Interviewer: The target is a bacterial DUF3052 domain-containing protein: MSGDAVLKKLYYQKASQHLIVNAPASYLELIGDRGFDQEPAAAKKGSYDFVQVFAVKQKELLALLKKLAPFVKEDAYFWACYPKGGKLNSDIKRETVWAAFDTIALNVVSSAAIDDTWTALRARPYTN

The starting nanobody, numbered sequentially rather than by an antibody scheme, is: QVQLVESGGGLVQPGGSLRLSCAASGRGVTKSAMNWVRQPPGKGLEWVSGISPGSRATTYADSVEGRFTIIRDNDKKMVYLQMTSLKTEDTAVYYCARTRHLFGPFDYEGQGTQVTVSS

A model of the two together, with the target as the first chain:
Amino acid sequence: MSGDAVLKKLYYQKASQHLIVNAPASYLELIGDRGFDQEPAAAKKGSYDFVQVFAVKQKELLALLKKLAPFVKEDAYFWACYPKGGKLNSDIKRETVWAAFDTIALNVVSSAAIDDTWTALRARPYTN
Amino acid sequence: QVQLVESGGGLVQPGGSLRLSCAASGRGVTKSAMNWVRQPPGKGLEWVSGISPGSRATTYADSVEGRFTIIRDNDKKMVYLQMTSLKTEDTAVYYCARTRHLFGPFDYEGQGTQVTVSS
């Protein structure tokens, strides 16, 4: 699947301020340079409307979500990516991603396959 | 406006059990993490337990883990603290407190309910 096709599936084109954190080198090669930040910029606090975070370990995912939450715009396209089926010795599962997002008051609403290794889950604010 | 009202405190013997309730009202209370904190006599506030908005993450202070259980019912806008194997050290005023995220600073606190553990 091309980098354009992956990013379209994630709604990258619908956002104006993009942050992609902890991505594997192969993913960065696939999508190419498109002007996204790889670390949050203090001047852009609360402005990122596309955030994609990669993690292999659950503790890492929790720490990244906690760190990044203040930089993310209300109801951004917020994706957490983790290895399928314990690949890369990951301890992350769908349910634990859902729990991690819940710690920052977000609820998982959809999923997308990135490739044979990585799955992405999207989270949004709870609705009443 | 958010309001938190604690109840269920009382006098109990060591080894006993007690369930505290927190009635929450106001906009967005079900979208926030909720916590129990306590203030023992003559001491500062001590965090006890927290629960995420969807109840998918719970956390406990080391001193209460295995004895206390935090429970949330968003349909009724209630948070509970089920306490078992109570010790005299658990004597305190217990407060329900809201946080935006599970590990963030408190936005609101209730008025408190007294728990006394003694013979």

All structures and binding effects here are computed predictions, not measurements.

What does the binder swap R100N, in CDR3, do?

Designer: It is predicted to be very harmful. Arginine only grazes target E74 and A105, yet with asparagine the nanobody has no reliable placement. Such light contacts don't explain the loss.

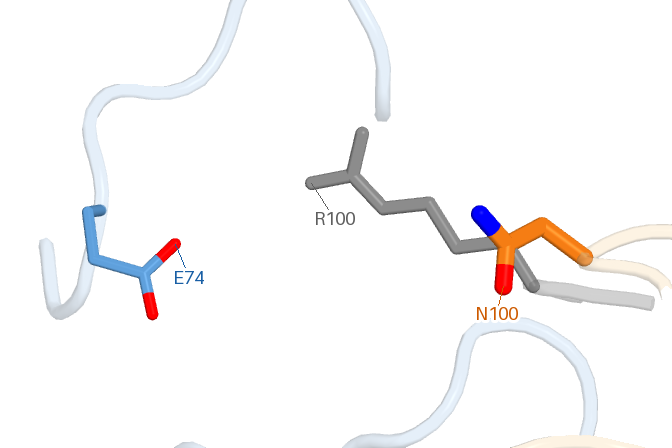
R100N is overlaid on the parent's pose near target E74, with the old side chain gray, the new one orange and the target blue. Throughout, dashed lines are the polar contacts of just the one model drawn; the text counts only contacts that most of the models share.

Interviewer: And F103T, in the same binder loop?

Designer: This too is predicted to be very harmful. Phenylalanine lies against K66 in a target helix, while threonine leaves the binding mode uncertain. A short, branched side chain may not reach the lysine's hydrocarbon stem.

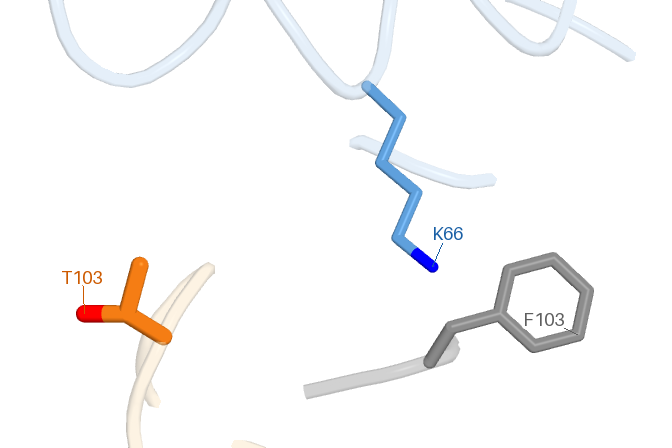
F103T is overlaid on the parent's pose beside target K66.

Interviewer: What about R56S, in the binder's CDR2?

Designer: The prediction is that it's severely harmful. Arginine rests against target W98, A99 and D102, makes a backbone hydrogen bond to D102, and also bonds to Y126. With serine, no convincing complex forms, probably because it covers so little of that helix.

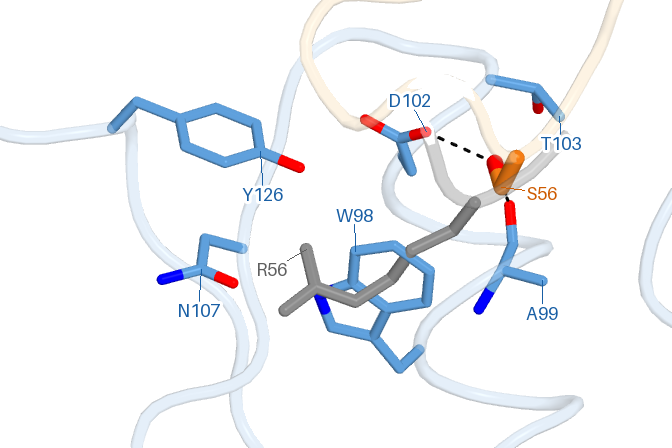
R56S is shown with target W98, A99, D102, T103, N107 and Y126.

Interviewer: How does R56F fare?

Designer: It is predicted to be harmful, though less drastically. Its placement is also unreliable, so I can only infer that a ring replaces some of arginine's bulk while lacking its flexibility and its positive charge near target D102.

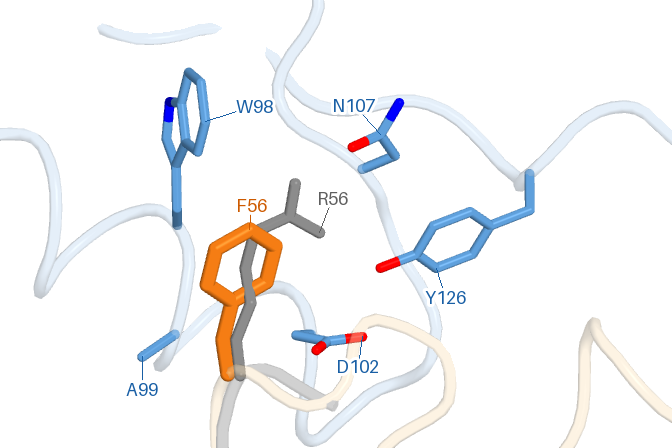
R56F is shown with target W98, A99, D102, N107 and Y126.

Interviewer: What happens with G54Y, also in CDR2?

Designer: That is predicted to be very harmful. The glycine backbone hydrogen-bonds to target D102, and the tyrosine variant has no dependable fit. Glycine allows backbone angles other residues resist, which this turn may need.

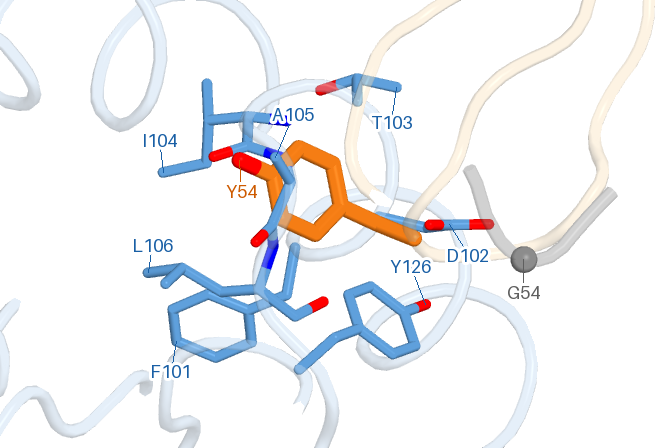
G54Y is overlaid on the parent's pose with target F101 through L106 and Y126.

Interviewer: And F106P, in the binder's CDR3?

Designer: It is predicted to be helpful, and this variant becomes the parent. Neither residue keeps a lasting contact with the target, and binder T30 loses its hydrogen bond to target N128, so contacts don't explain the gain. Proline restricts the backbone and might steady the loop.

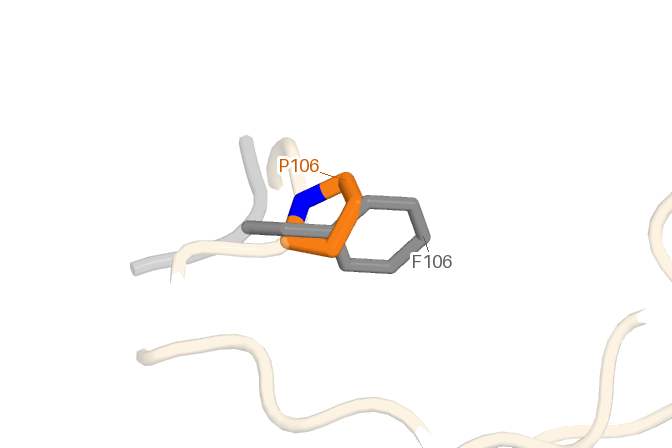
F106P is shown with no target residue close enough to draw.

Interviewer: On that parent, what does R56D do?

Designer: A strongly harmful effect is predicted. Arginine still covers target W98, A99 and D102 in the parent, but the aspartate variant can't be placed with confidence. It is shorter, and its negative charge probably repels D102.

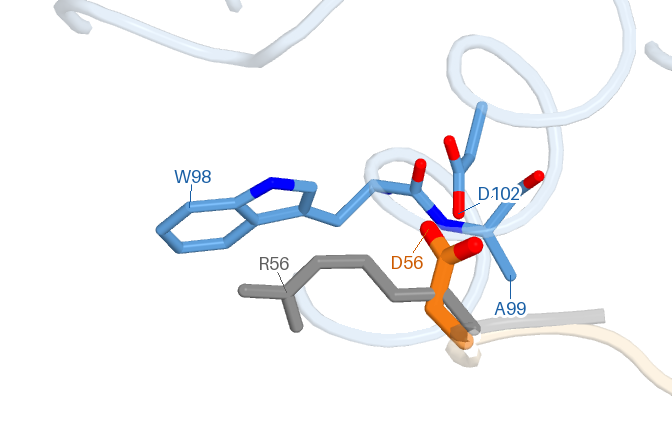
R56D is overlaid on the parent's pose with target W98, A99 and D102.

Interviewer: What about F103M in the binder?

Designer: Methionine is predicted to be harmful. In this parent, the ring leans on target K66 and T103, whereas methionine holds no persistent contact. Together with the threonine round, that suggests a broad, rigid ring suits this patch.

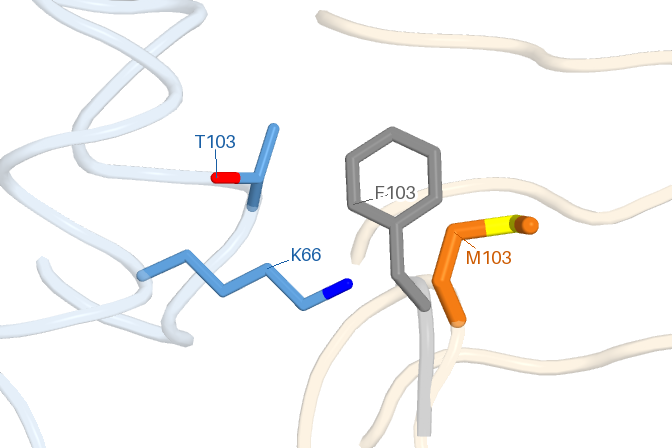
F103M is shown with target K66 and T103.

Interviewer: How does the binder take R100S?

Designer: It is predicted to be very harmful. Arginine merely brushes target A105, yet serine leaves the complex uncertain. The arginine may be doing its work within the nanobody, perhaps supporting CDR3.

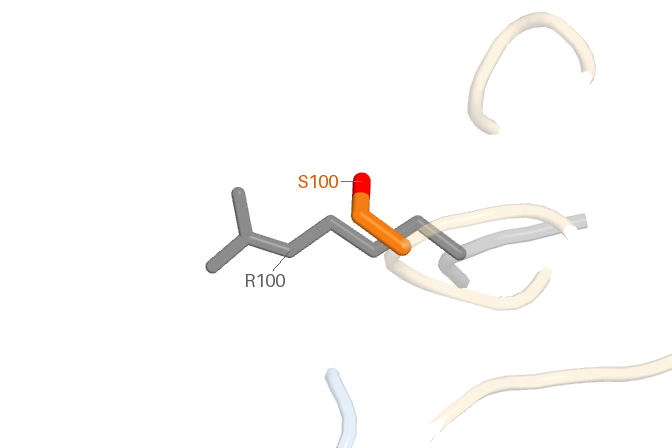
R100S is shown with no target residue near enough to include.

Interviewer: And A57H, in CDR2?

Designer: That swap is predicted to be severely harmful. Alanine sits at the edge of contact with target A99, D102 and T103, and histidine yields no trustworthy arrangement. There may be too little room for a ring beside the helix.

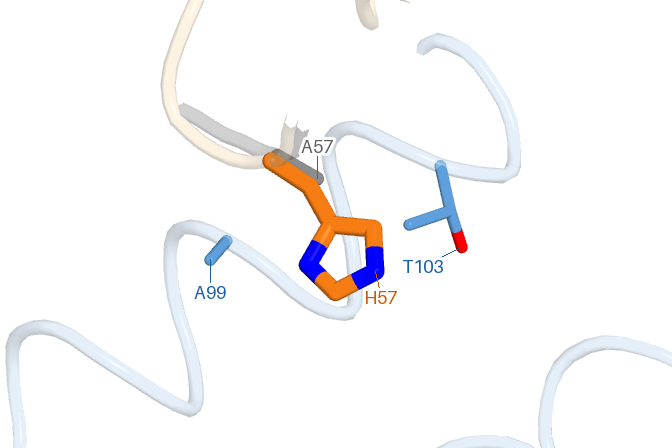
A57H is overlaid on the parent's pose with target A99 and T103.

Interviewer: What does S55G do in that loop?

Designer: The predicted effect is very harmful. Serine bonds to target D102 through its backbone, which glycine could do in principle, yet the variant has no settled position. The contact alone doesn't explain that, though a second consecutive glycine may loosen the turn.

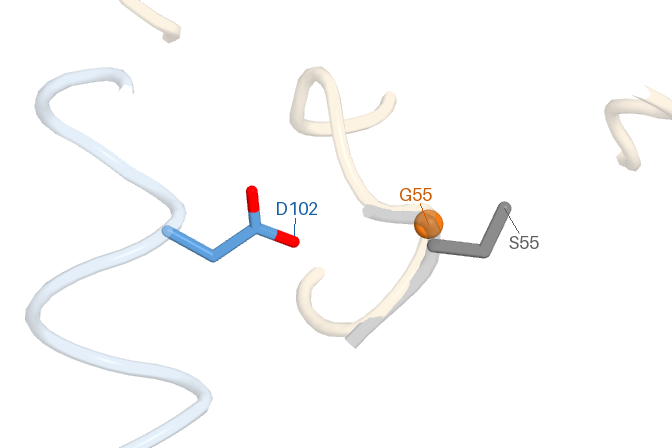
S55G is shown with target D102.

Interviewer: And R100T, back in CDR3?

Designer: Threonine is predicted to be very harmful too. Arginine's faint contact with target A105 gives way to an uncertain complex. Three smaller, neutral replacements behave alike, which suggests that length or charge matters here.

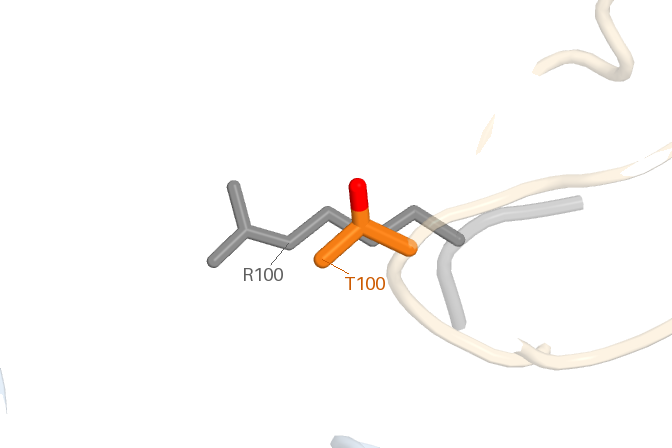
R100T is shown with no target residue within drawing range.

Interviewer: What about the neighbouring binder swap, H101F?

Designer: It is predicted to be very helpful, and it joins F106P in the parent. Histidine touches target I104 and hydrogen-bonds to its backbone. Phenylalanine gives up that bond but nestles against target A69, I104 and A105. Filling this nonpolar patch appears to outweigh losing both the bond and the contact between binder F103 and target T103.

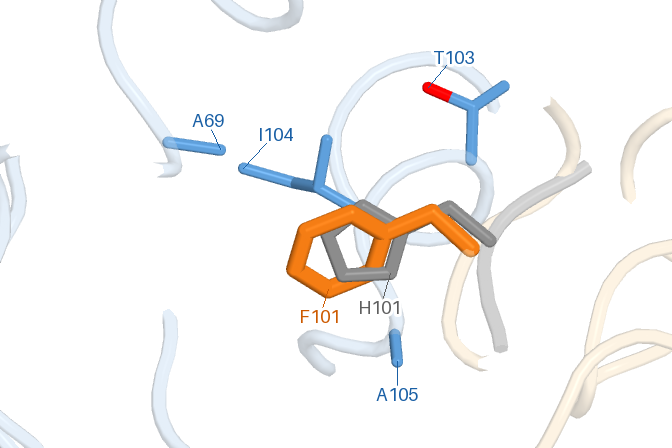
H101F is shown with target A69, T103, I104 and A105.

Interviewer: How does P53N, in CDR2, compare with that parent?

Designer: It is predicted to be strongly harmful. Proline fits against target D102, A105 and Y126, while asparagine leaves no credible placement. The ring probably supplies both a nonpolar surface and a constraint on the turn.

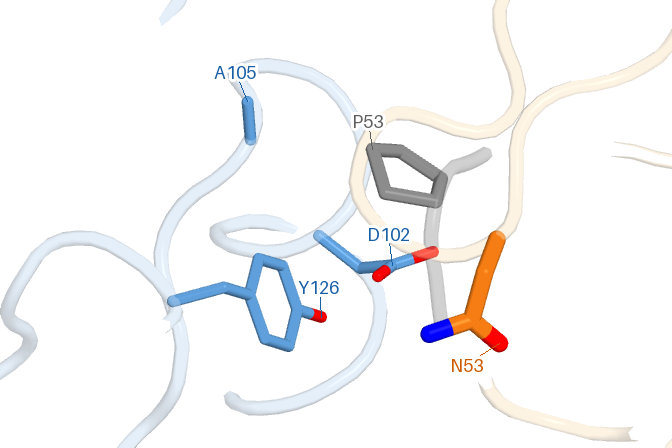
P53N is shown with target D102, A105 and Y126.

Interviewer: What does binder G54Y do on this parent?

Designer: Again it is predicted to be very harmful. This time tyrosine keeps the backbone bond to target D102 and reaches target Y126, but binder K31 and P53 both lose touch with Y126. The new contact seems to displace more useful ones.

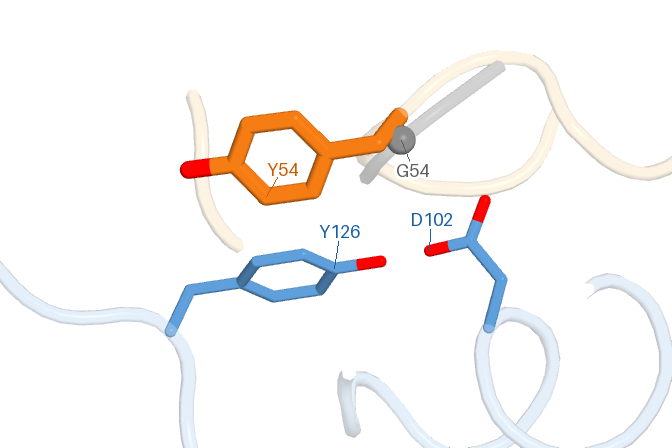
G54Y is shown with target D102 and Y126.

Interviewer: And R56A in the binder?

Designer: Alanine is predicted to be severely harmful. It keeps arginine's contacts with target A99 and D102, including the backbone bond, but no longer reaches W98. Those remaining contacts are apparently not enough.

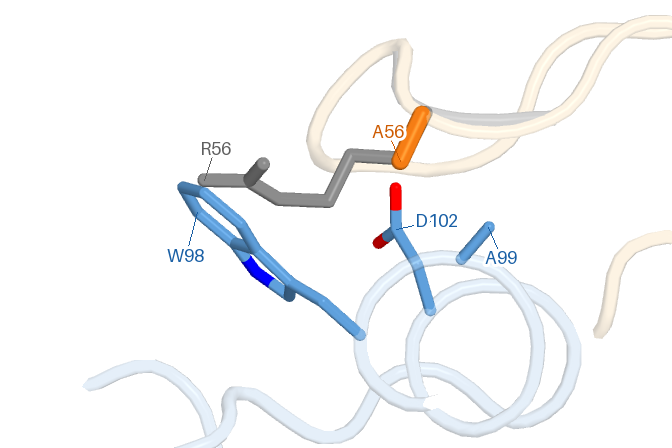
R56A is shown with target W98, A99 and D102.

Interviewer: What about R56I?

Designer: That is also predicted to be very harmful. Isoleucine touches target W98, A99 and D102 and keeps the backbone bond, just as arginine does, so the contacts don't explain it. Every replacement tried here removes the positive charge, which may be what suits an acidic aspartate and a tryptophan ring.

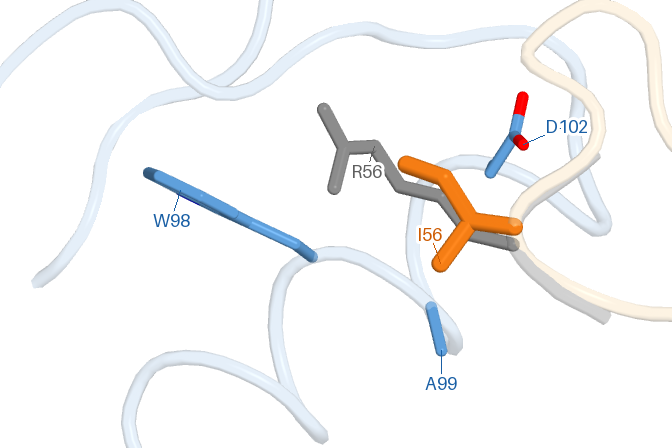
R56I is shown with target W98, A99 and D102.

Interviewer: And the binder swap A57K?

Designer: A very harmful result is predicted. Where alanine only skims the target helix, lysine presses against T103. Binder F103 also gains contact with target T103 while losing target I104. As with histidine, extra bulk may disturb how the nanobody sits.

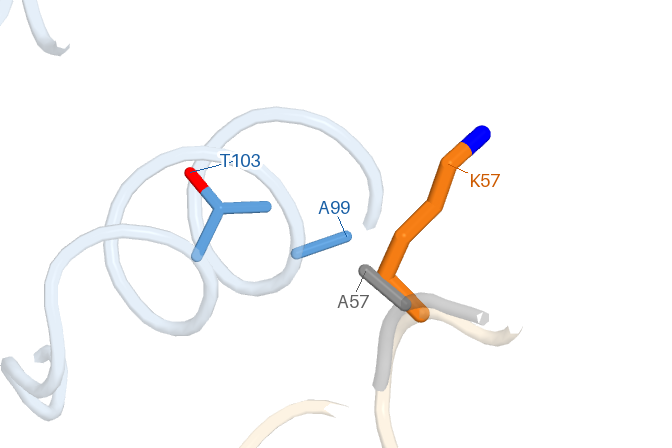
A57K is shown with target A99 and T103.

Interviewer: Which design is best overall?

Designer: The one carrying F106P and H101F, which is predicted to be far better than the start and has a confidently modelled interface: QVQLVESGGGLVQPGGSLRLSCAASGRGVTKSAMNWVRQPPGKGLEWVSGISPGSRATTYADSVEGRFTIIRDNDKKMVYLQMTSLKTEDTAVYYCARTRFLFGPPDYEGQGTQVTVSS

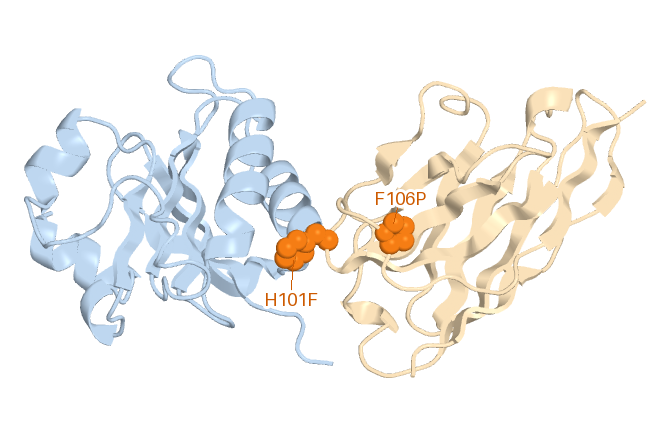
The final complex shows the target in pale blue and the binder in pale orange, with the changed side chains F101 and P106 as orange spheres.

Interviewer: So what does this target want from a binder?

Designer: The predictions favor a compact CDR2 turn around target D102, with hydrogen bonds from binder S52 and the backbones of G54, S55 and R56. They favor proline at binder position 53, a long, positive arginine at 56 across target W98, A99 and D102, and a small residue at 57.

In CDR3, they favor aromatic rings: F101 on target A69, I104 and A105, and F103 on target K66 and I104. Binder L102 makes a backbone bond with target T103, and binder K31 meets target Y126 and N128, though no round varies either of those binder residues or S52. Binder R100 and P106 are preferred despite little or no direct contact.

The predictions argue against adding bulk at binder positions 54 and 57, putting glycine at 55, removing the rings at 53 and 103, or replacing the arginines at 56 and 100.